Biochemist: The target is a bacterial lasso peptide biosynthesis chaperone of the PqqD family.

Target sequence: MTRKLAIYQASNVVAVKDQVSSDLEGESVILHLKSGTYYGLNDVGASIWNLIQEPKKVSELREAILEEYEVEPEQCEREILELLQQLAAKELIEVKNEAVV

Starting nanobody sequence: EVQLVESGGGVVQPGGSLRLSCAASGFTLSDYYMYWYRQAAGIERELIAAITSSGSTFYVDSVKGRFTISRDNSENTMYLQMNSLRAEDTGLYYCARGEPGSLSITDMNGAASWGQGTLVTVSS

Backbone model:
Amino acid sequence: MTRKLAIYQASNVVAVKDQVSSDLEGESVILHLKSGTYYGLNDVGASIWNLIQEPKKVSELREAILEEYEVEPEQCEREILELLQQLAAKELIEVKNEAVV
Amino acid sequence: EVQLVESGGGVVQPGGSLRLSCAASGFTLSDYYMYWYRQAAGIERELIAAITSSGSTFYVDSVKGRFTISRDNSENTMYLQMNSLRAEDTGLYYCARGEPGSLSITDMNGAASWGQGTLVTVSS
């Protein structure tokens, strides 16, 4: 059984400090400093990565991507959440959720 | 069947140059992230260069400015031009196929397919 981190539209996400990244003509490569692991991001992934260098709500990411790219809103939301799950699993982002009632 | 065949290794003096080739078959090279790795004695394989499916290039600091990765899509072949070679560049050089370039995030520290490697020795 694989557990996924709970990430919602109201969640805040931010890139971890322990990394460096390079821009490759709209794509990016990230070096996770602790693990020595390199990750590549395509153009949409690089755009999201650049936005979360400062804390952002997932809903803010959705708005920004919909404004910049011609994509269907439901597909956009799904792909953003999928990418954020992968980034969290790789310890590249921090996720902060609202208090649970 | 996916195959990667490296060639072009050899013995060269410090300051010299070599050009490595990686002939790919069984897949379209430009659909994938493609890598060059090297392995010195007693050390794990290390990533040294990558070319993305879109053609963007990446180099680790130790080779940046001395090595150039490129590809010829019509020949389905990737290359590594190595200039200003140093003794510490000695090792077994592998080409590797990464993940398809359509993924939003790619782990660049592993590959599903590897060649057999070509030996580069930098010795005076």

Structural biologist: All structures and binding effects here are computed, not measured, and may be mistaken.

Biochemist: Numbering sequentially along each chain, is the nanobody edit Y33L deleterious to binding?

Structural biologist: Yes, it is predicted to be severely deleterious. Y33, in CDR1, only grazes the target's G40 and L41, yet with leucine the binder has no reliable placement. So light a contact doesn't explain so large a loss.

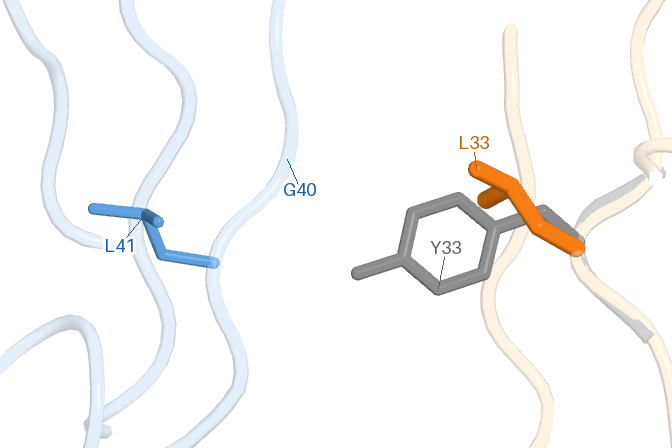
Y33L overlaid on the earlier pose, with the old side chain gray, the new one orange and target residues G40 and L41 blue. Dashes in these pictures mark polar contacts in a single prediction; the text follows the consensus of the predictions, so the two can differ.

Biochemist: I'm curious whether I105T leaves the target bound more firmly than the starting design does.

Structural biologist: No, far less firmly, by prediction. I105, in CDR3, nestles among the target's Y39, L41, L83, Q86 and K90. Threonine is smaller and brings a hydroxyl to this largely nonpolar patch, which may be why no convincing complex emerges.

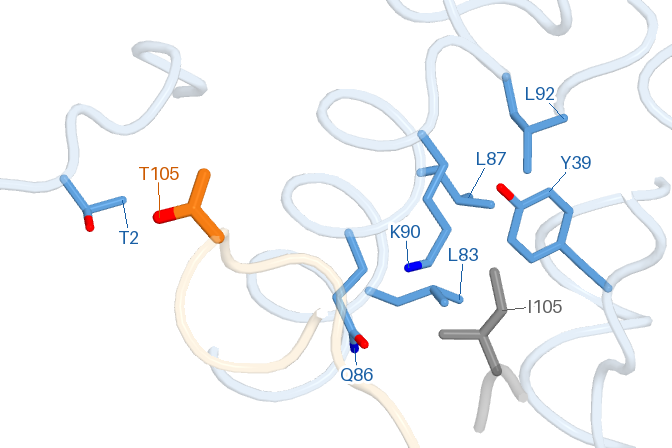
I105T superimposed on the earlier pose, near target residues Y39, L83, Q86 and K90.

Biochemist: How does F58N+M108V+N109T alter the way the binder recognises the target?

Structural biologist: Predicted recognition worsens greatly, and the binding mode becomes uncertain. F58 in CDR2 and M108 and N109 in CDR3 all lie against the target's Y38, and the latter two hydrogen-bond to its backbone. Reshaping them together probably loosens that hold, though no single edit can be blamed.

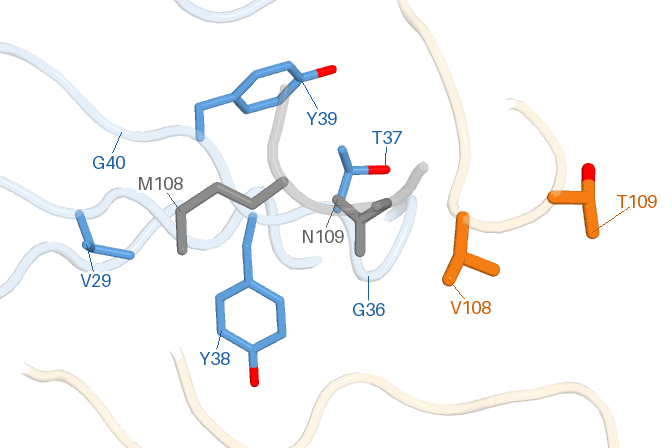
M108V+N109T overlaid on the earlier pose, with target residues V29, T37, Y38 and Y39.

Biochemist: Tag the M108L variant as better, worse or a tie.

Structural biologist: Worse, by a wide computed margin. The binder's M108 spreads across the target's V29, Y38, Y39 and G40 while pairing backbones with Y38. Leucine is also hydrophobic but gives no dependable fit, suggesting that this surface suits methionine's flexible, unbranched chain.

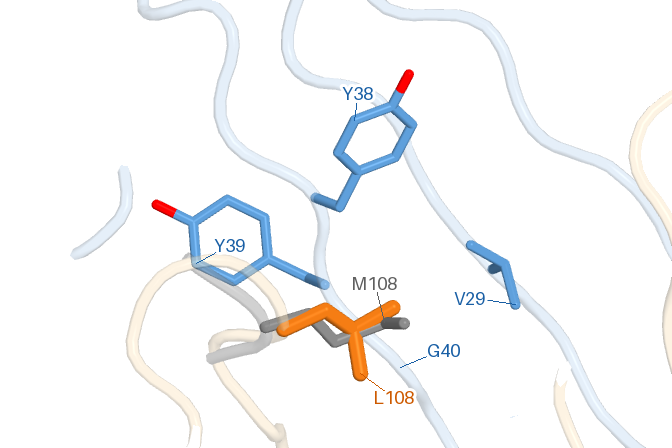
M108L beside target residues V29, Y38, Y39 and G40.

Biochemist: Does S56D+T57V+M108W harm binding?

Structural biologist: Yes, the expected harm is large. In CDR2, S56 hydrogen-bonds to the backbone of the target's L24, which T57 just brushes. The variant can't be placed with confidence. Aspartate might disturb that bond, or tryptophan might crowd the target around Y38, but the effects aren't separable.

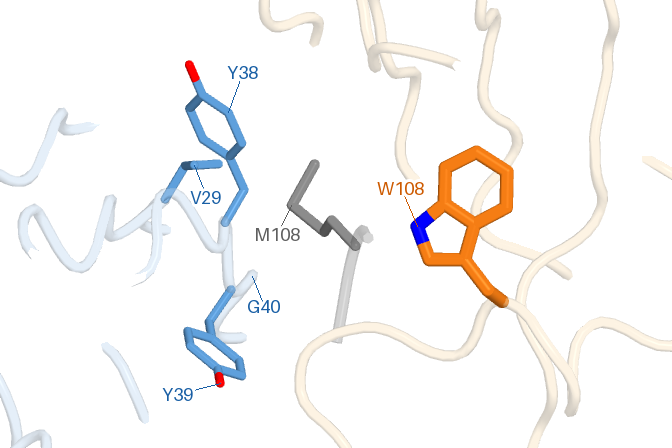
M108W set onto the earlier pose, with target residues V29, Y38, Y39 and G40.

Biochemist: Would Y33S hold the target more firmly than the current lead?

Structural biologist: No, the modelled hold is much weaker. Serine removes the ring that skims the target's G40 and L41, and no clear complex results. Since leucine also fares badly, tyrosine may help support the binder's own loops, though that is conjecture.

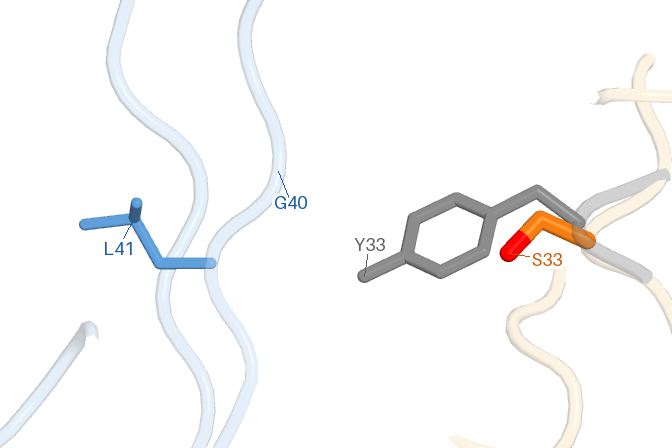
Y33S overlaid on the earlier pose, beside target residues G40 and L41.

Biochemist: What does F58G do to recognition?

Structural biologist: It worsens sharply in the prediction. The binder's F58 ring rests on the target's V29 and Y38, whereas the glycine variant finds no settled position. It presumably gives up nonpolar burial, and may also make CDR2 floppier.

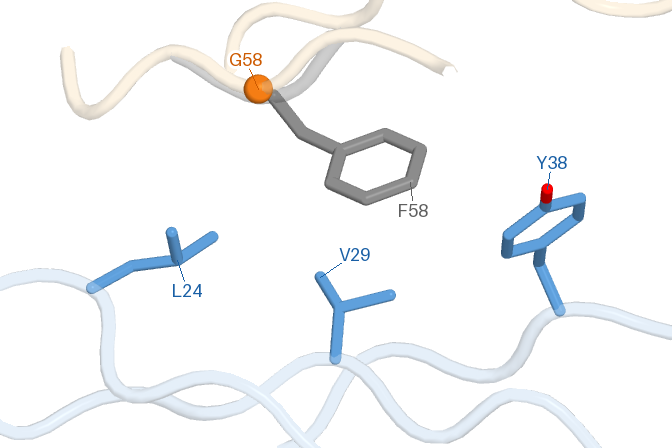
F58G superimposed on the earlier pose, with target residues L24, V29 and Y38.

Biochemist: Better, worse or a tie for I105L?

Structural biologist: Worse, as computed. Leucine matches isoleucine in size but branches farther from the backbone, and the fit against the target's Y39, L41 and nearby helix becomes doubtful. In this design, at least, being hydrophobic seems insufficient.

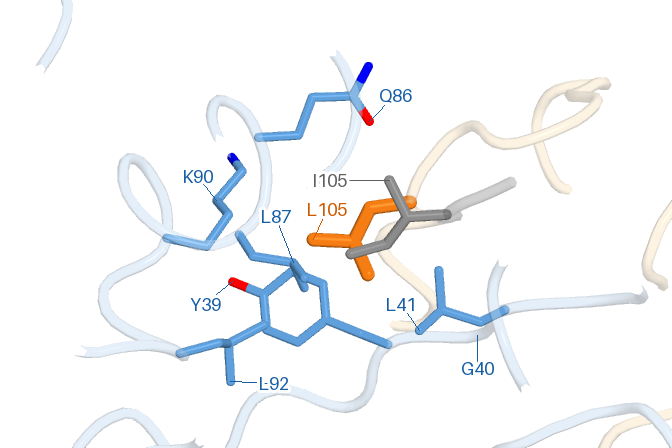
I105L among target residues Y39, L41, Q86, L87 and K90.

Biochemist: Is T52A deleterious?

Structural biologist: Yes, strongly so in the prediction. T52, in CDR2, hydrogen-bonds to the target's E27. Alanine has no hydroxyl to offer that carboxylate, a plausible reason why the binder loses its well-defined orientation.

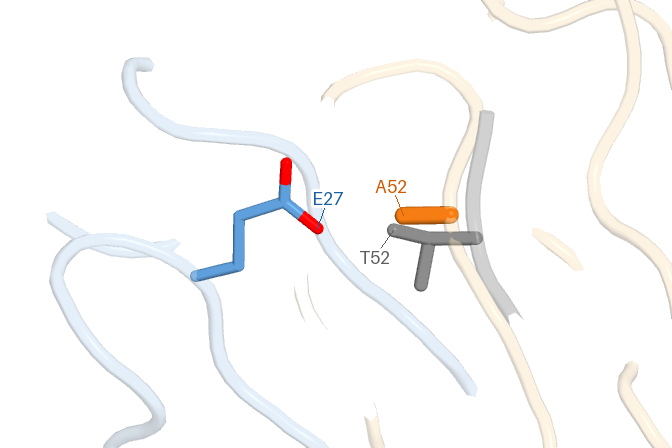
T52A next to target residue E27.

Biochemist: I'd appreciate your view on whether T57R binds more firmly than the current lead.

Structural biologist: Yes, it is predicted to bind far more firmly. Arginine at this CDR2 position only brushes the target's L24, as threonine does, so direct contacts don't explain the gain. A positive charge might complement the target's acidic E25 and E27 from a distance. This variant becomes the current lead, and later ones carry R57.

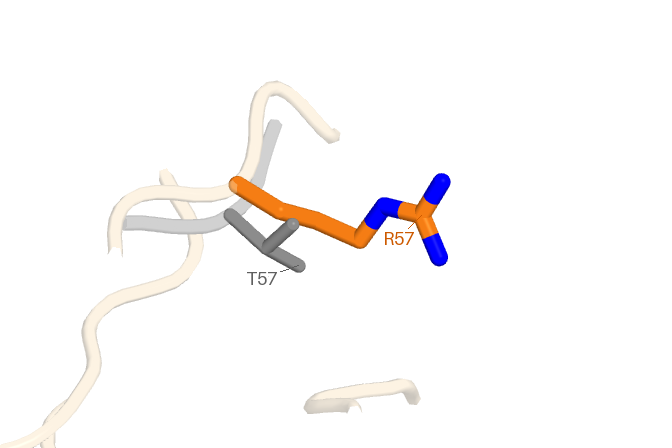
T57R, with no target residue near enough to be drawn.

Biochemist: How does T52F+I105L+M108I change recognition?

Structural biologist: Modelled recognition is much poorer, with no trustworthy bound arrangement. The binder loses the hydroxyl that bonds to the target's E27, and both hydrophobic side chains meeting the target's Y39 change shape. Any of these could contribute.

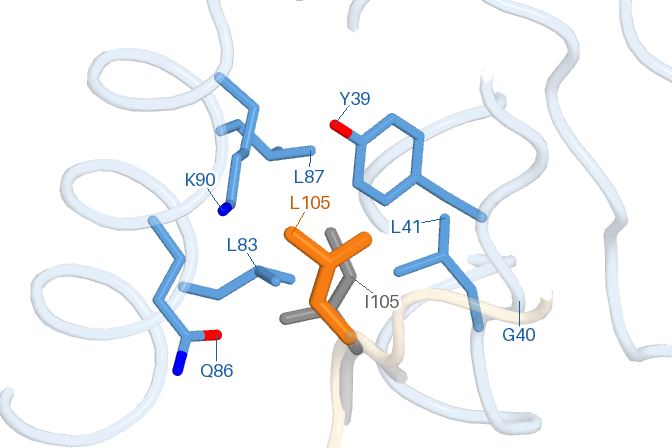
The I105L edit of this variant, with target residues Y39, L41, L83 and Q86.

Biochemist: Which tag does F58Y get: better, worse or tie?

Structural biologist: Worse, and the predicted drop is large. Tyrosine merely adds a hydroxyl to the ring lying on the target's V29 and Y38, yet the complex becomes uncertain. Perhaps that hydroxyl has no room, or is buried without a partner.

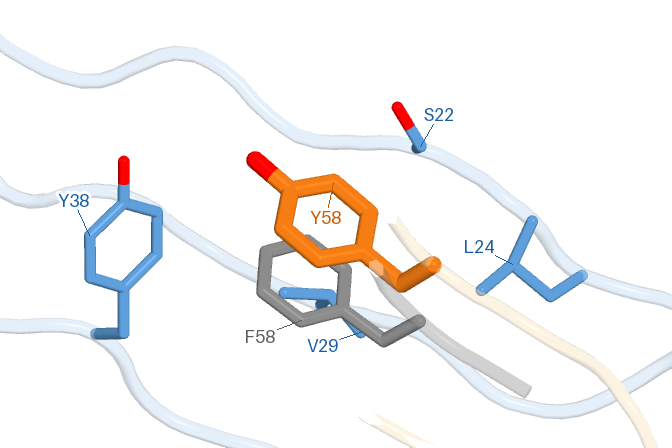
F58Y beside target residues S22, L24, V29 and Y38.

Biochemist: Is S104F detrimental to binding?

Structural biologist: No, it is predicted to be about neutral. This CDR3 residue keeps its main-chain hydrogen bond with the backbone of the target's N42, and the new ring reaches the target's E79 and L83. Extra contact brings no clear benefit here, so the current lead keeps serine.

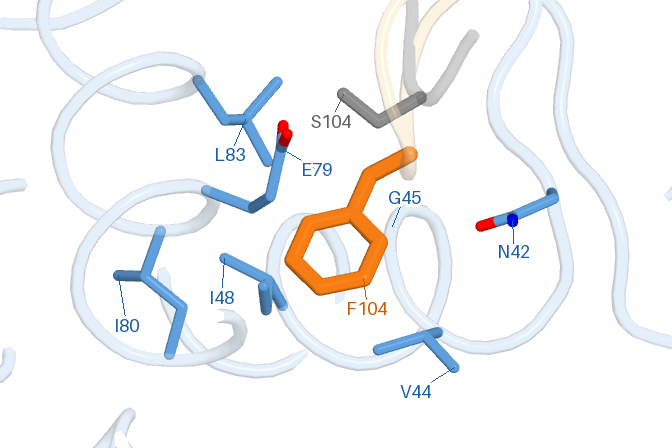
S104F with target residues including N42, E79 and L83.

Biochemist: Does T52K+S104W+N109L give a firmer grip?

Structural biologist: No, a far weaker one is expected, and the binder's placement is unresolved. Lysine replaces the threonine bonded to the target's E27, and leucine can't reproduce asparagine's side-chain bond to the target's Y38 backbone. Position 104 tolerates phenylalanine, but tryptophan's share of the loss is unknown.

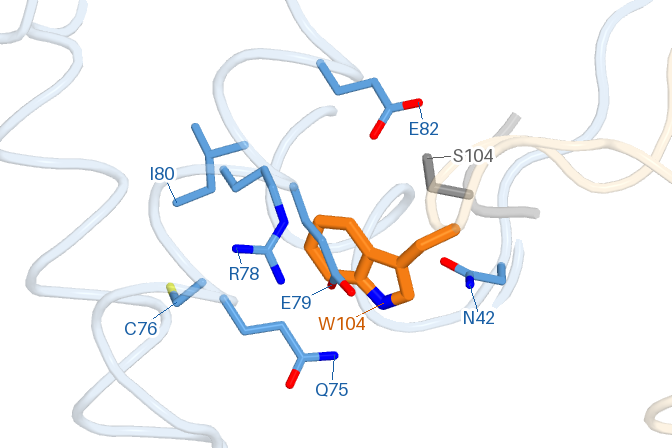
S104W overlaid on the earlier pose, near target residues N42, E79 and E82.

Biochemist: How is recognition affected by L103F+D107E+N109D?

Structural biologist: It deteriorates badly in the prediction, leaving no credible complex. In the current lead's CDR3, L103 grazes the target's N42, D107 leans on its Y39, and N109 meets its T37 and Y38. Aspartate at 109 lacks asparagine's hydrogen-bond donor, which could matter, as could the added bulk at 103 and 107.

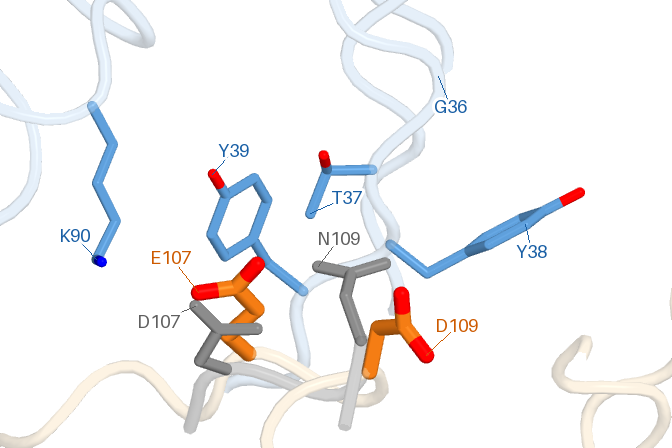
D107E+N109D with target residues T37, Y38, Y39 and K90.

Biochemist: Tag S54R+L103G+I105V as better, worse or a tie.

Structural biologist: Better, by prediction. In CDR2, S54 hydrogen-bonds to the target's E27; arginine lies along that glutamate, forms a salt bridge with it and bonds to the target's E25 backbone. The binder's G103 gains a backbone hydrogen bond to the target's N42. The smaller V105 keeps the target's Y39, L41 and Q86 but loses L83 and K90. The polar gains may outweigh the lost packing, though no edit is isolated. All three enter the current lead.

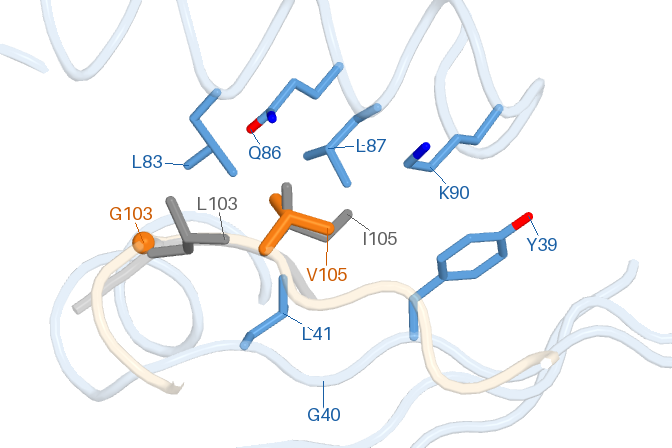
L103G+I105V with target residues Y39, L41, L83, Q86 and K90.

Biochemist: Is R54G+G103N+N109S deleterious?

Structural biologist: Yes, computed binding weakens. Glycine at 54 has no lasting contact, so the salt bridge to the target's E27 goes. The binder's N103 only skims the target's N42, and S109 only skims its T37 and Y38, with the hydrogen bonds at both positions gone. These losses plausibly add up.

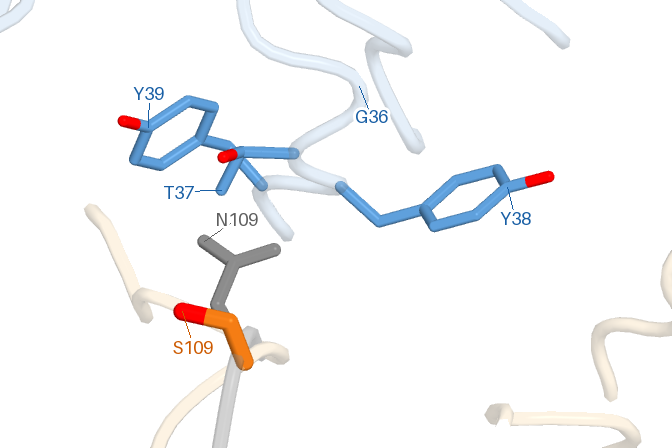
N109S beside target residues G36, T37, Y38 and Y39.

Biochemist: I wonder whether T52S+V105L+T106V binds more firmly than the current lead.

Structural biologist: No, much less firmly, according to the prediction. Yet the binder's S52 still bonds to the target's E27, and L105 meets the target's L41 and Q86 while trading Y39 for L87. V106, in CDR3, keeps threonine's backbone pairing with the target's G40 and also presses against it. These contacts don't account for the loss.

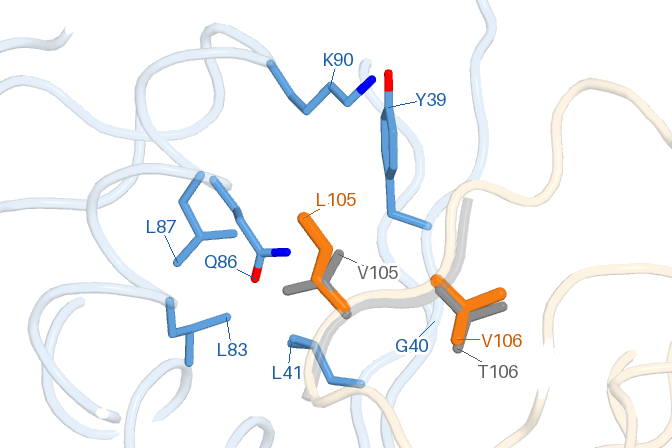
V105L+T106V with target residues G40, L41, Q86 and L87.

Biochemist: How does V105L alone alter recognition?

Structural biologist: Predicted recognition improves, and the edit joins the current lead. Leucine gives up the target's Y39, keeps L41 and Q86, and reaches L83 and L87 on the helix; the binder's S104 now touches that L83 too. The longer side chain probably fills the patch more fully than valine. This points to T52S, T106V or their combination with leucine as the previous variant's problem. Since I105L sets the starting design back, leucine's value apparently depends on what it replaces and what surrounds it.

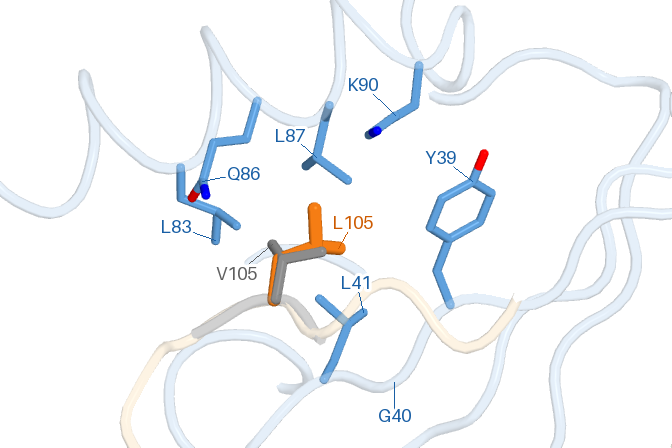
V105L among target residues Y39, L41, L83, Q86 and L87.

Biochemist: Which design is best overall?

Structural biologist: The one carrying S54R+T57R+L103G+I105L, which is predicted to bind far better than the start.

Its sequence is: EVQLVESGGGVVQPGGSLRLSCAASGFTLSDYYMYWYRQAAGIERELIAAITSRGSRFYVDSVKGRFTISRDNSENTMYLQMNSLRAEDTGLYYCARGEPGSGSLTDMNGAASWGQGTLVTVSS

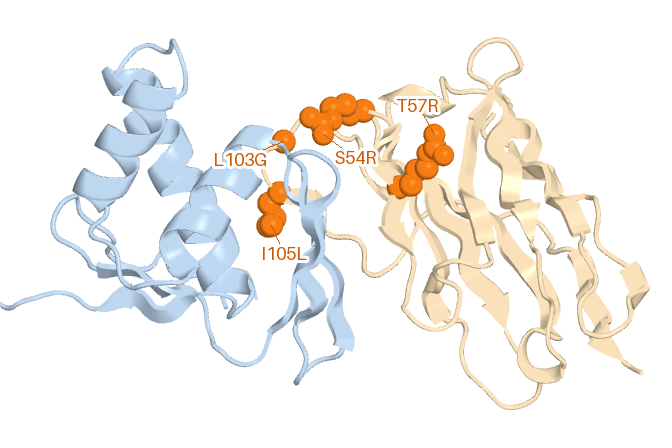
The whole final complex, with the target pale blue, the binder pale orange and side chains that differ from the start as orange spheres.

Biochemist: So what does this target want from a binder?

Structural biologist: The predictions favor a CDR3 that runs alongside the target from Y38 to N42, pairing backbones through binder positions 104, 106 and 108. Around the target's V29 and Y38, they favor flexible methionine at 108, phenylalanine at 58 and a hydrogen-bonding asparagine at 109, with framework L47 also against Y38. Binder position 105 calls for an aliphatic side chain between the target's L41 and its helix, with leucine preferred to valine in the final setting. Nearby, the binder's D107 forms a salt bridge with the target's K90.

Facing the target's acidic stretch around E25 and E27, they favor hydrogen-bond donors and positive charge in CDR2: threonine at 52, serine at 56, and arginine at 54 and 57, although R54's benefit is never isolated and R57 makes little direct contact.

They argue against replacing the binder's Y33 with leucine or serine, removing the hydroxyl at 52, adding one at 58 or 105, stripping the ring from 58, branching the side chain at 108, or combining T52S with T106V. An aromatic ring at 104 adds contact without a predicted gain.